# Mutating a minibinder against a bdelloid F-box protein

One phenylalanine stands out on this target, an F-box domain-containing protein from Bdelloidea. It sits in a loop, and hydrophobic side chains from several parts of the starting 63-residue minibinder gather around it. All structures and binding outcomes here are computed, and none is measured.

Target sequence: MENAFIQLFDLPDEILIIIFKKLNNVELLYSLMDVNKRLNQILHDPIFTDRLSLVKVTSNGLAYPLVDAVLDRFCLQIVPEIHNKIKWLSLESLSMERILLATDYPNLCGLGLYNMNEKTAMRFFRGNEFDFHFF

Starting binder: MKKYTPIEMEIQDENGNIWNGDIPAVDGKIQPLTVISHTEDPDEDPVFELEDEDGNVYTFDPQ

Predicted structure:
Amino acid sequence: MENAFIQLFDLPDEILIIIFKKLNNVELLYSLMDVNKRLNQILHDPIFTDRLSLVKVTSNGLAYPLVDAVLDRFCLQIVPEIHNKIKWLSLESLSMERILLATDYPNLCGLGLYNMNEKTAMRFFRGNEFDFHFF
Amino acid sequence: MKKYTPIEMEIQDENGNIWNGDIPAVDGKIQPLTVISHTEDPDEDPVFELEDEDGNVYTFDPQ
Repeated sequence: MENAFIQLFDLPDEILIIIFKKLNNVELLYSLMDVNKRLNQILHDPIFTDRLSLVKVTSNGLAYPLVDAVLDRFCLQIVPEIHNKIKWLSLESLSMERILLATDYPNLCGLGLYNMNEKTAMRFFRGNEFDFHFF
Repeated sequence: MKKYTPIEMEIQDENGNIWNGDIPAVDGKIQPLTVISHTEDPDEDPVFELEDEDGNVYTFDPQ
């Protein structure tokens, strides 16, 4: 009697999509983007790229930034690769400047800004650096 | 002439209150805005408003 092990990458693309839909998009993109060409083609599907939430929410509903290693890879590698596919972007006040400065977002139609106070809002809305990079 | 496209916006303040509204983008750029009203007193009617440089006011609805 021989047990067969099925490797994740032995599965058809449609089954991988079903599995990937069950994961958080940030964790999925962080872990699997740029691993190989097949995964990149799957991960460029709008299901995974339309909405990008670069924020952690506690059980109390408060928002805080992702850890620096995750933000680094998103700012330098992942966001520039998919920036034209992002339609809704959710950001936290301490990290939002960095994400908005990483690239332009030509197809953006929604923006979520979390953990905002008056000082951060004045900096973001009156901060001309964000305006220049949104174009 | 400038191209006007709305961006749907959700804002959570540091107390966790959520506000929804639209702001203009002109030629794909969000215009400079200033917070001119924000409710901090729970005894007052909820308010969150932004103003652009031309004096137009964008009122956000509490969630």

That residue is target Phe125. Nearby, the binder's first strand pairs through backbone hydrogen bonds with target residues Cys109 to Met116. Each step mutates the binder and is compared with the parent, the best design so far.

## Step 1: Glu10 to Arg, Asp13 to Leu

The sequence containing Glu10 to Arg and Asp13 to Leu is predicted to bind far more loosely. In the parent's first strand, Glu10 lies against target Tyr114 and hydrogen bonds to it, while Asp13 only grazes the target. The variant has no reliable pose. Losing the Tyr114 bond could contribute, but either mutation may be responsible.

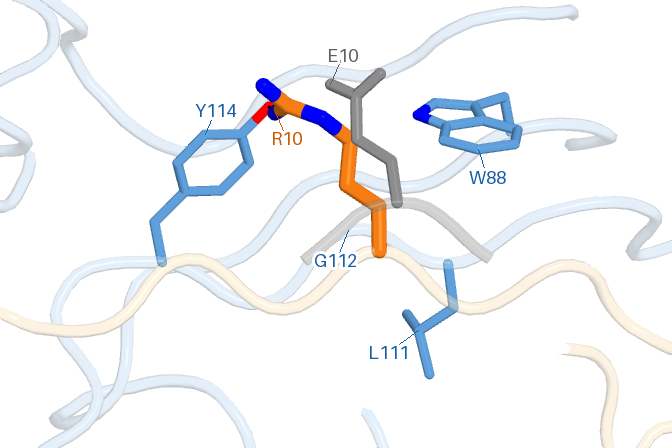
Glu10 to Arg near target Trp88 and Tyr114, with the old side chain gray, the new one orange and target residues blue. Only one of the repeated predictions is pictured each time, with dashes for its possible hydrogen bonds; the text follows the consensus of the predictions, so the two can differ.

## Step 2: Ile11 to Phe

Ile11 to Phe is unfavorable for predicted binding. This first-strand isoleucine rests on target Met116 and Phe125. Phenylalanine keeps both and adds target Leu113, so extra contact does not guarantee improvement. The ring may fit awkwardly between the paired chains, and Ile11 stays.

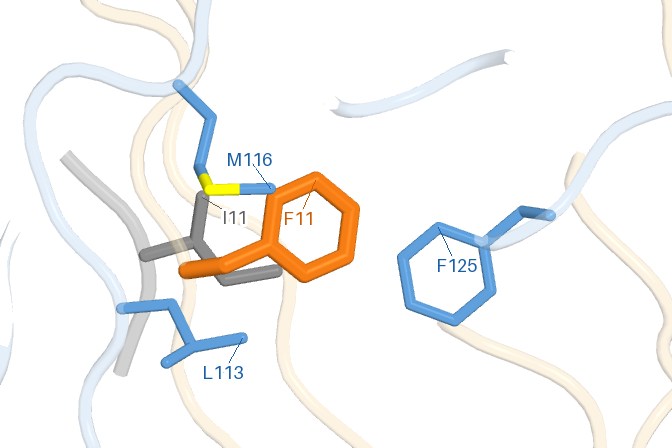
Ile11 to Phe among target Leu113, Met116 and Phe125.

## Step 3: Gln12 to Trp, Asp27 to Val

Gln12 to Trp with Asp27 to Val gives a far worse predicted binder. Gln12 pairs with the target backbone, touches target Tyr114 and hydrogen bonds to the backbone of target Gly61. Loop residue Asp27 hardly reaches the target. The variant cannot be placed confidently, and bulk at position 12 is the likelier, though unproven, cause.

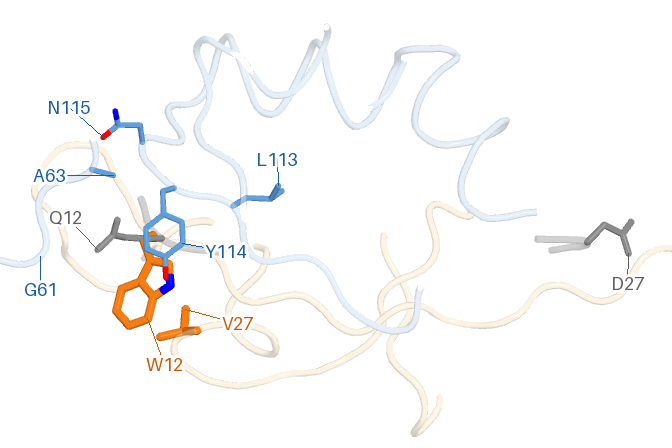
Gln12 to Trp and Asp27 to Val, with target Gly61 and Tyr114.

## Step 4: Glu8 to Arg, Met9 to Gln

With Glu8 to Arg and Met9 to Gln, modelled binding is much looser. Glu8 joins the strand pairing beside target Trp88, and Met9 nestles against target Leu111, Leu113 and Phe125. No trustworthy pose remains. A polar amide probably suits that greasy patch poorly, although the charge reversal could also matter.

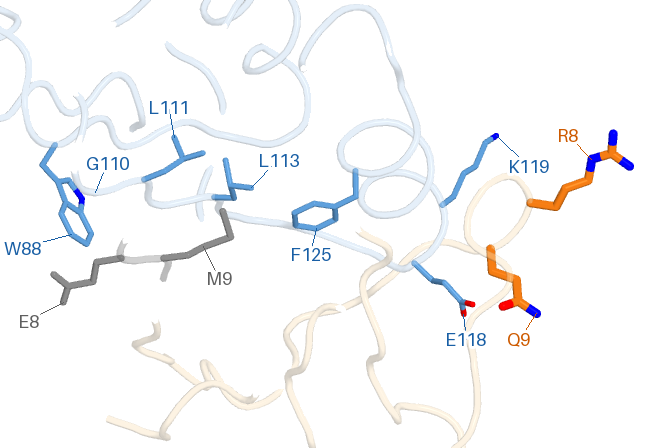
Glu8 to Arg and Met9 to Gln, laid onto the parent's pose near target Trp88, Leu111 and Phe125.

## Step 5: Lys29 to Phe

Lys29 to Phe is about neutral for predicted binding. This loop position trades target Phe135 for Asp104, and binder Gly28 gains a backbone bond to target Tyr105. Lost packing against target Tyr114 and Phe134 may offset the gains. The parent keeps lysine.

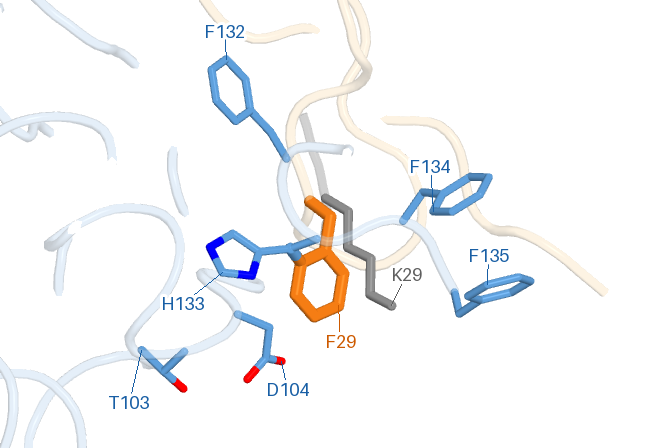
Lys29 to Phe near target Asp104 and Phe135, with the old binder laid onto the new pose.

## Step 6: Ile30 to Phe

Ile30 to Phe brings essentially no change in computed binding. Either side chain meets target Phe134 from this loop, suggesting room for both hydrophobic shapes. Elsewhere, a hydrogen bond to target Asn117 appears and a contact with target Phe135 goes. The mutation is not kept.

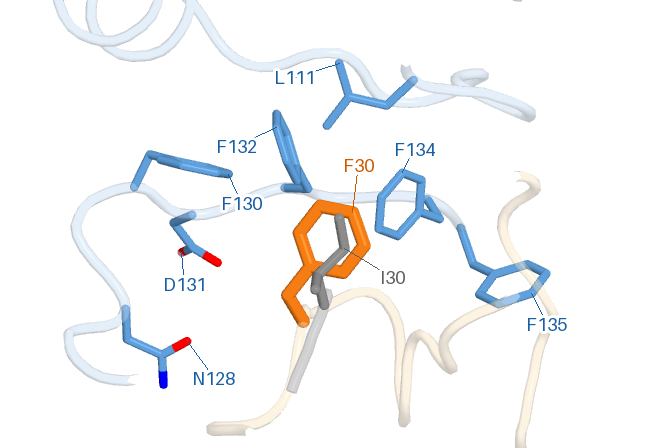
Ile30 to Phe beside target Phe132, Phe134 and Phe135.

## Step 7: Gln12 to Val, Asp13 to Thr

The sequence containing Gln12 to Val and Asp13 to Thr is expected to bind far more loosely. Both replacements generally favor strands, yet no convincing complex emerges. Valine cannot make glutamine's side-chain bond to target Gly61, but its branched shape or the loss of Asp13 could equally be the problem.

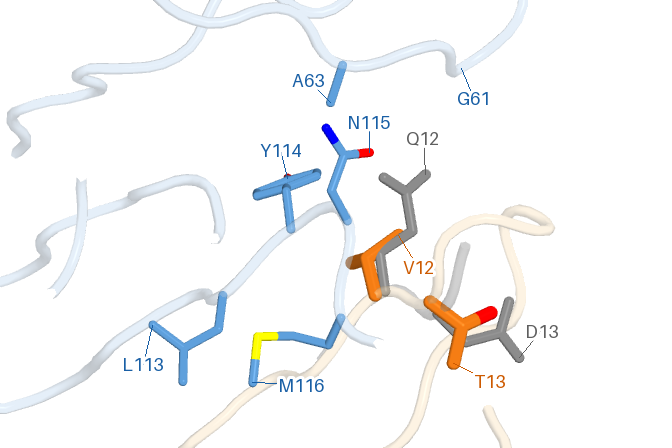
Gln12 to Val and Asp13 to Thr near target Gly61, Tyr114 and Met116.

## Step 8: Gln12 to Glu, Val47 to Ser

Gln12 to Glu with Val47 to Ser is favorable for predicted binding. Glu12 retains the strand pairing and the contact with target Tyr114 but drops the bond to target Gly61, which therefore looks dispensable. Loop position 47 has no lasting target contact before or after. The pose shifts, separating binder Glu40 from target Glu118 and perhaps easing repulsion. Neither mutation can be credited alone, and both enter the new parent.

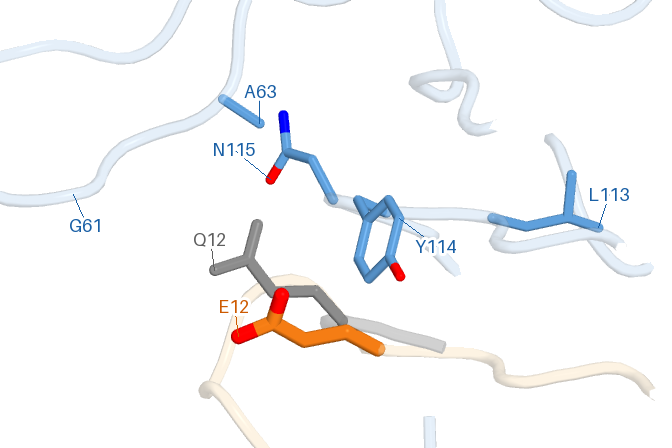
Gln12 to Glu beside target Gly61, Tyr114 and Asn115.

## Step 9: Asp13 to Ile, Lys29 to Glu

Asp13 to Ile with Lys29 to Glu makes a far worse binder in the prediction. In the shifted parent, Asp13 touches target Phe135 and Lys29 touches target Asp104. The variant finds no dependable pose. Glutamate could repel Asp104, but its effect cannot be separated from that of replacing Asp13.

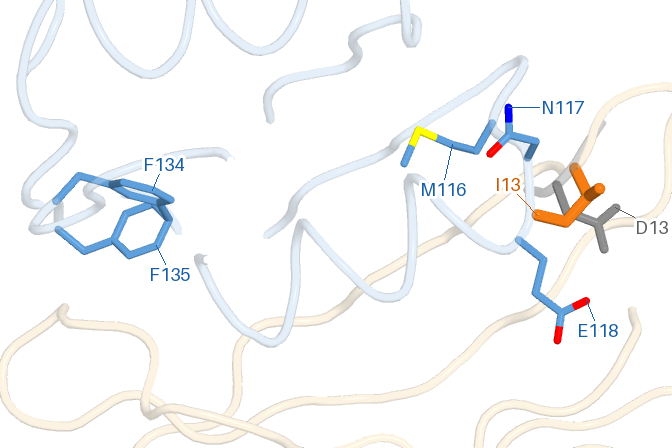
Asp13 to Ile near target Met116 and Phe135.

## Step 10: Asp13 to Thr, Phe48 to Trp

With Asp13 to Thr and Phe48 to Trp, predicted binding is much looser. Both original residues contact target Phe135, and both replacements lose it as the pose moves. Thr13 just brushes target Met116, while Trp48, in the fourth strand, settles on target Ala121 and Met122. The new packing apparently does not compensate.

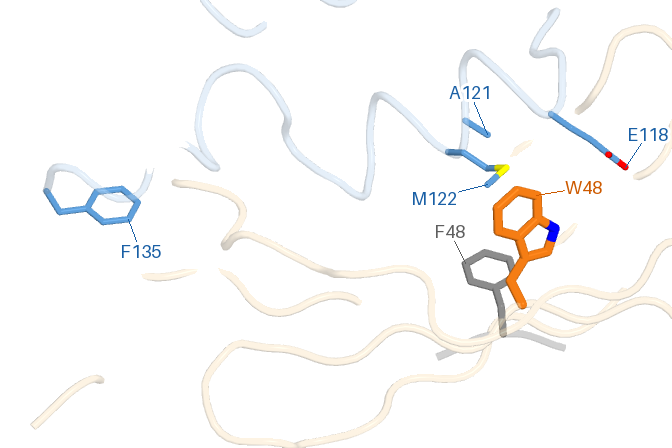
Phe48 to Trp with target Ala121, Met122 and Phe135.

## Step 11: Thr34 to Trp, Val35 to Ile

Thr34 to Trp with Val35 to Ile is roughly neutral for modelled binding. In the third strand, position 34 still leans on target Arg126. Position 35 keeps target Phe132 and gains Phe125, but loses target Asp131 and its backbone bond to Arg126. The exchanges may cancel, and neither mutation is retained.

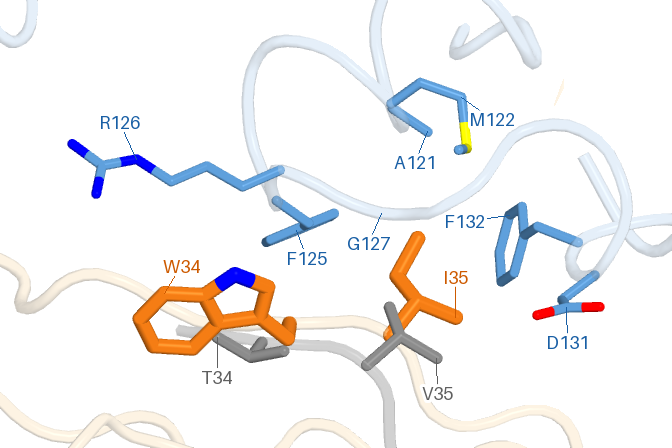
Thr34 to Trp and Val35 to Ile near target Phe125, Arg126 and Phe132.

## Step 12: Ile11 to Trp

Ile11 to Trp gives a far worse predicted binder. Isoleucine now fits among target Met116, Phe125 and Phe135, whereas tryptophan leaves no credible pose. Together with the phenylalanine result, this suggests a space poorly suited to aromatic bulk.

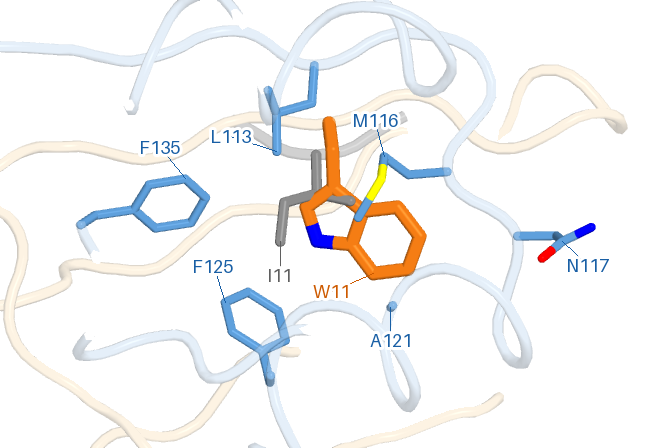
Ile11 to Trp among target Met116, Phe125 and Phe135.

## Step 13: Leu33 to Lys

The sequence containing Leu33 to Lys is predicted to bind more loosely. This loop leucine covers target Phe125 and makes a backbone bond to target Arg126. Lysine bonds to the backbone of Phe125 instead and gives up the packing, while binder Glu10 loses its bond to target Tyr114. The phenylalanine seems to prefer a hydrophobic neighbor, and Leu33 stays.

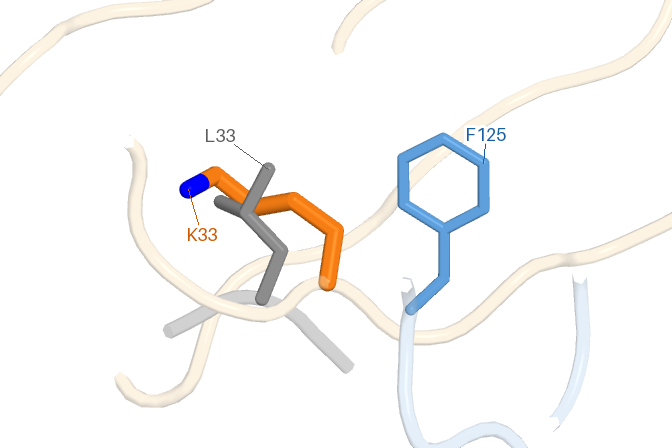
Leu33 to Lys beside target Phe125.

## Step 14: Glu40 to Val

Glu40 to Val is favorable for computed binding. Neither side chain holds a steady target contact from this loop, and the close approach to target Glu118 is already gone in the parent. Binder Pro32 newly touches target Arg126, but the contacts do not really explain the gain. Val40 is carried forward.

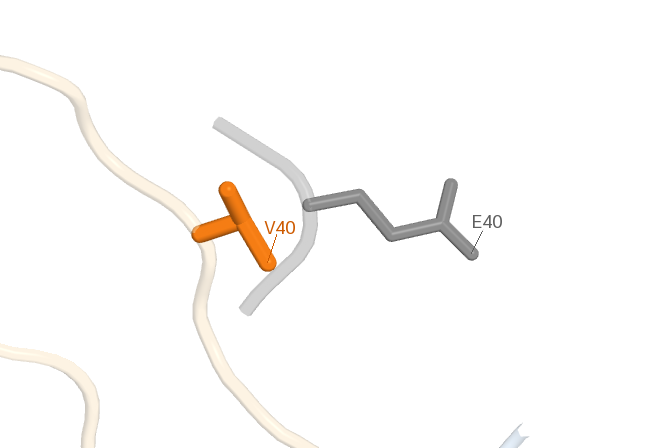
Glu40 to Val, with the old binder laid onto the new pose and no target residue close enough to draw.

## Step 15: Ile30 to Arg, Phe48 to Trp

Ile30 to Arg with Phe48 to Trp yields a far worse modelled binder. As the pose shifts, position 30 leaves target Leu100 for Phe134 and Phe135, and position 48 leaves those two rings for target Ala121. Binder Trp19 loses them too. Swapping their aromatic partners for a charged one is plausibly costly, though neither mutation is tested alone.

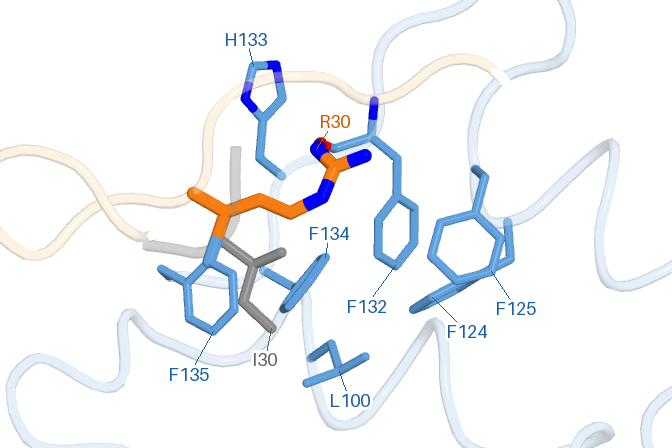
Ile30 to Arg with target Leu100, Phe134 and Phe135.

## Step 16: Pro24 to Leu, Ala25 to Leu

The sequence containing Pro24 to Leu and Ala25 to Leu is predicted to bind more tightly. Neither second-strand position consistently touches the target in the parent. Now Leu25 reaches target Leu108, and binder Ile30 adds target Phe124. Leu24 makes no lasting contact, but removing proline may help the strand, so either mutation could contribute. Both are kept.

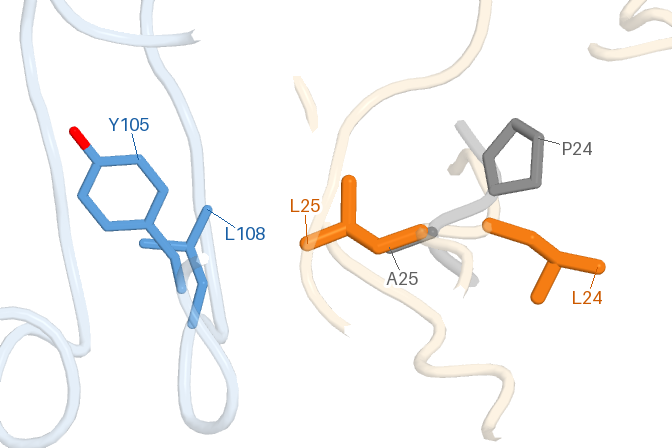
Pro24 to Leu and Ala25 to Leu near target Tyr105 and Leu108.

## The resulting design

The best design combines Gln12 to Glu, Pro24 to Leu, Ala25 to Leu, Glu40 to Val and Val47 to Ser. It is predicted to bind far better than the start, with a confidently modelled interface.

Final binder: MKKYTPIEMEIEDENGNIWNGDILLVDGKIQPLTVISHTVDPDEDPSFELEDEDGNVYTFDPQ

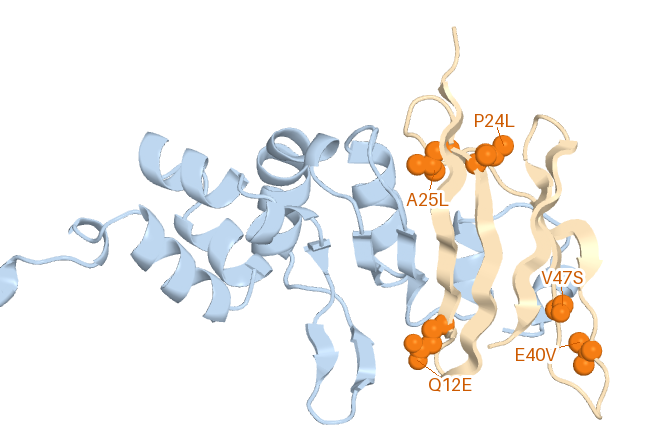
The final complex, with the target pale blue, the binder pale orange and side chains that differ from the start as orange spheres.

## What this target wants

The predictions favor a binder strand whose positions 8, 10, 12 and 14 pair with the target backbone from Cys109 to Met116. Glutamates at 10 and 12 sit well against target Tyr114. Between the pairing positions, Met9 and Ile11 supply moderately sized hydrophobic side chains.

Around that strand, the favored contacts are largely nonpolar. Binder Leu33, Val35 and Leu50 surround target Phe125, with 33 and 35 also bonding to the backbone of target Arg126. Binder Trp19 and Phe48 meet target Phe134 and Phe135, while binder Leu25 and Ile30 extend coverage to target Leu108, Leu100 and Phe124.

The predictions argue directly against aromatic bulk at binder position 11 and lysine at 33. They also counsel caution about replacing Asp13, putting arginine at 8, 10 or 30, making 9 polar, making 12 hydrophobic or enlarging Phe48, although that evidence comes only from paired mutations.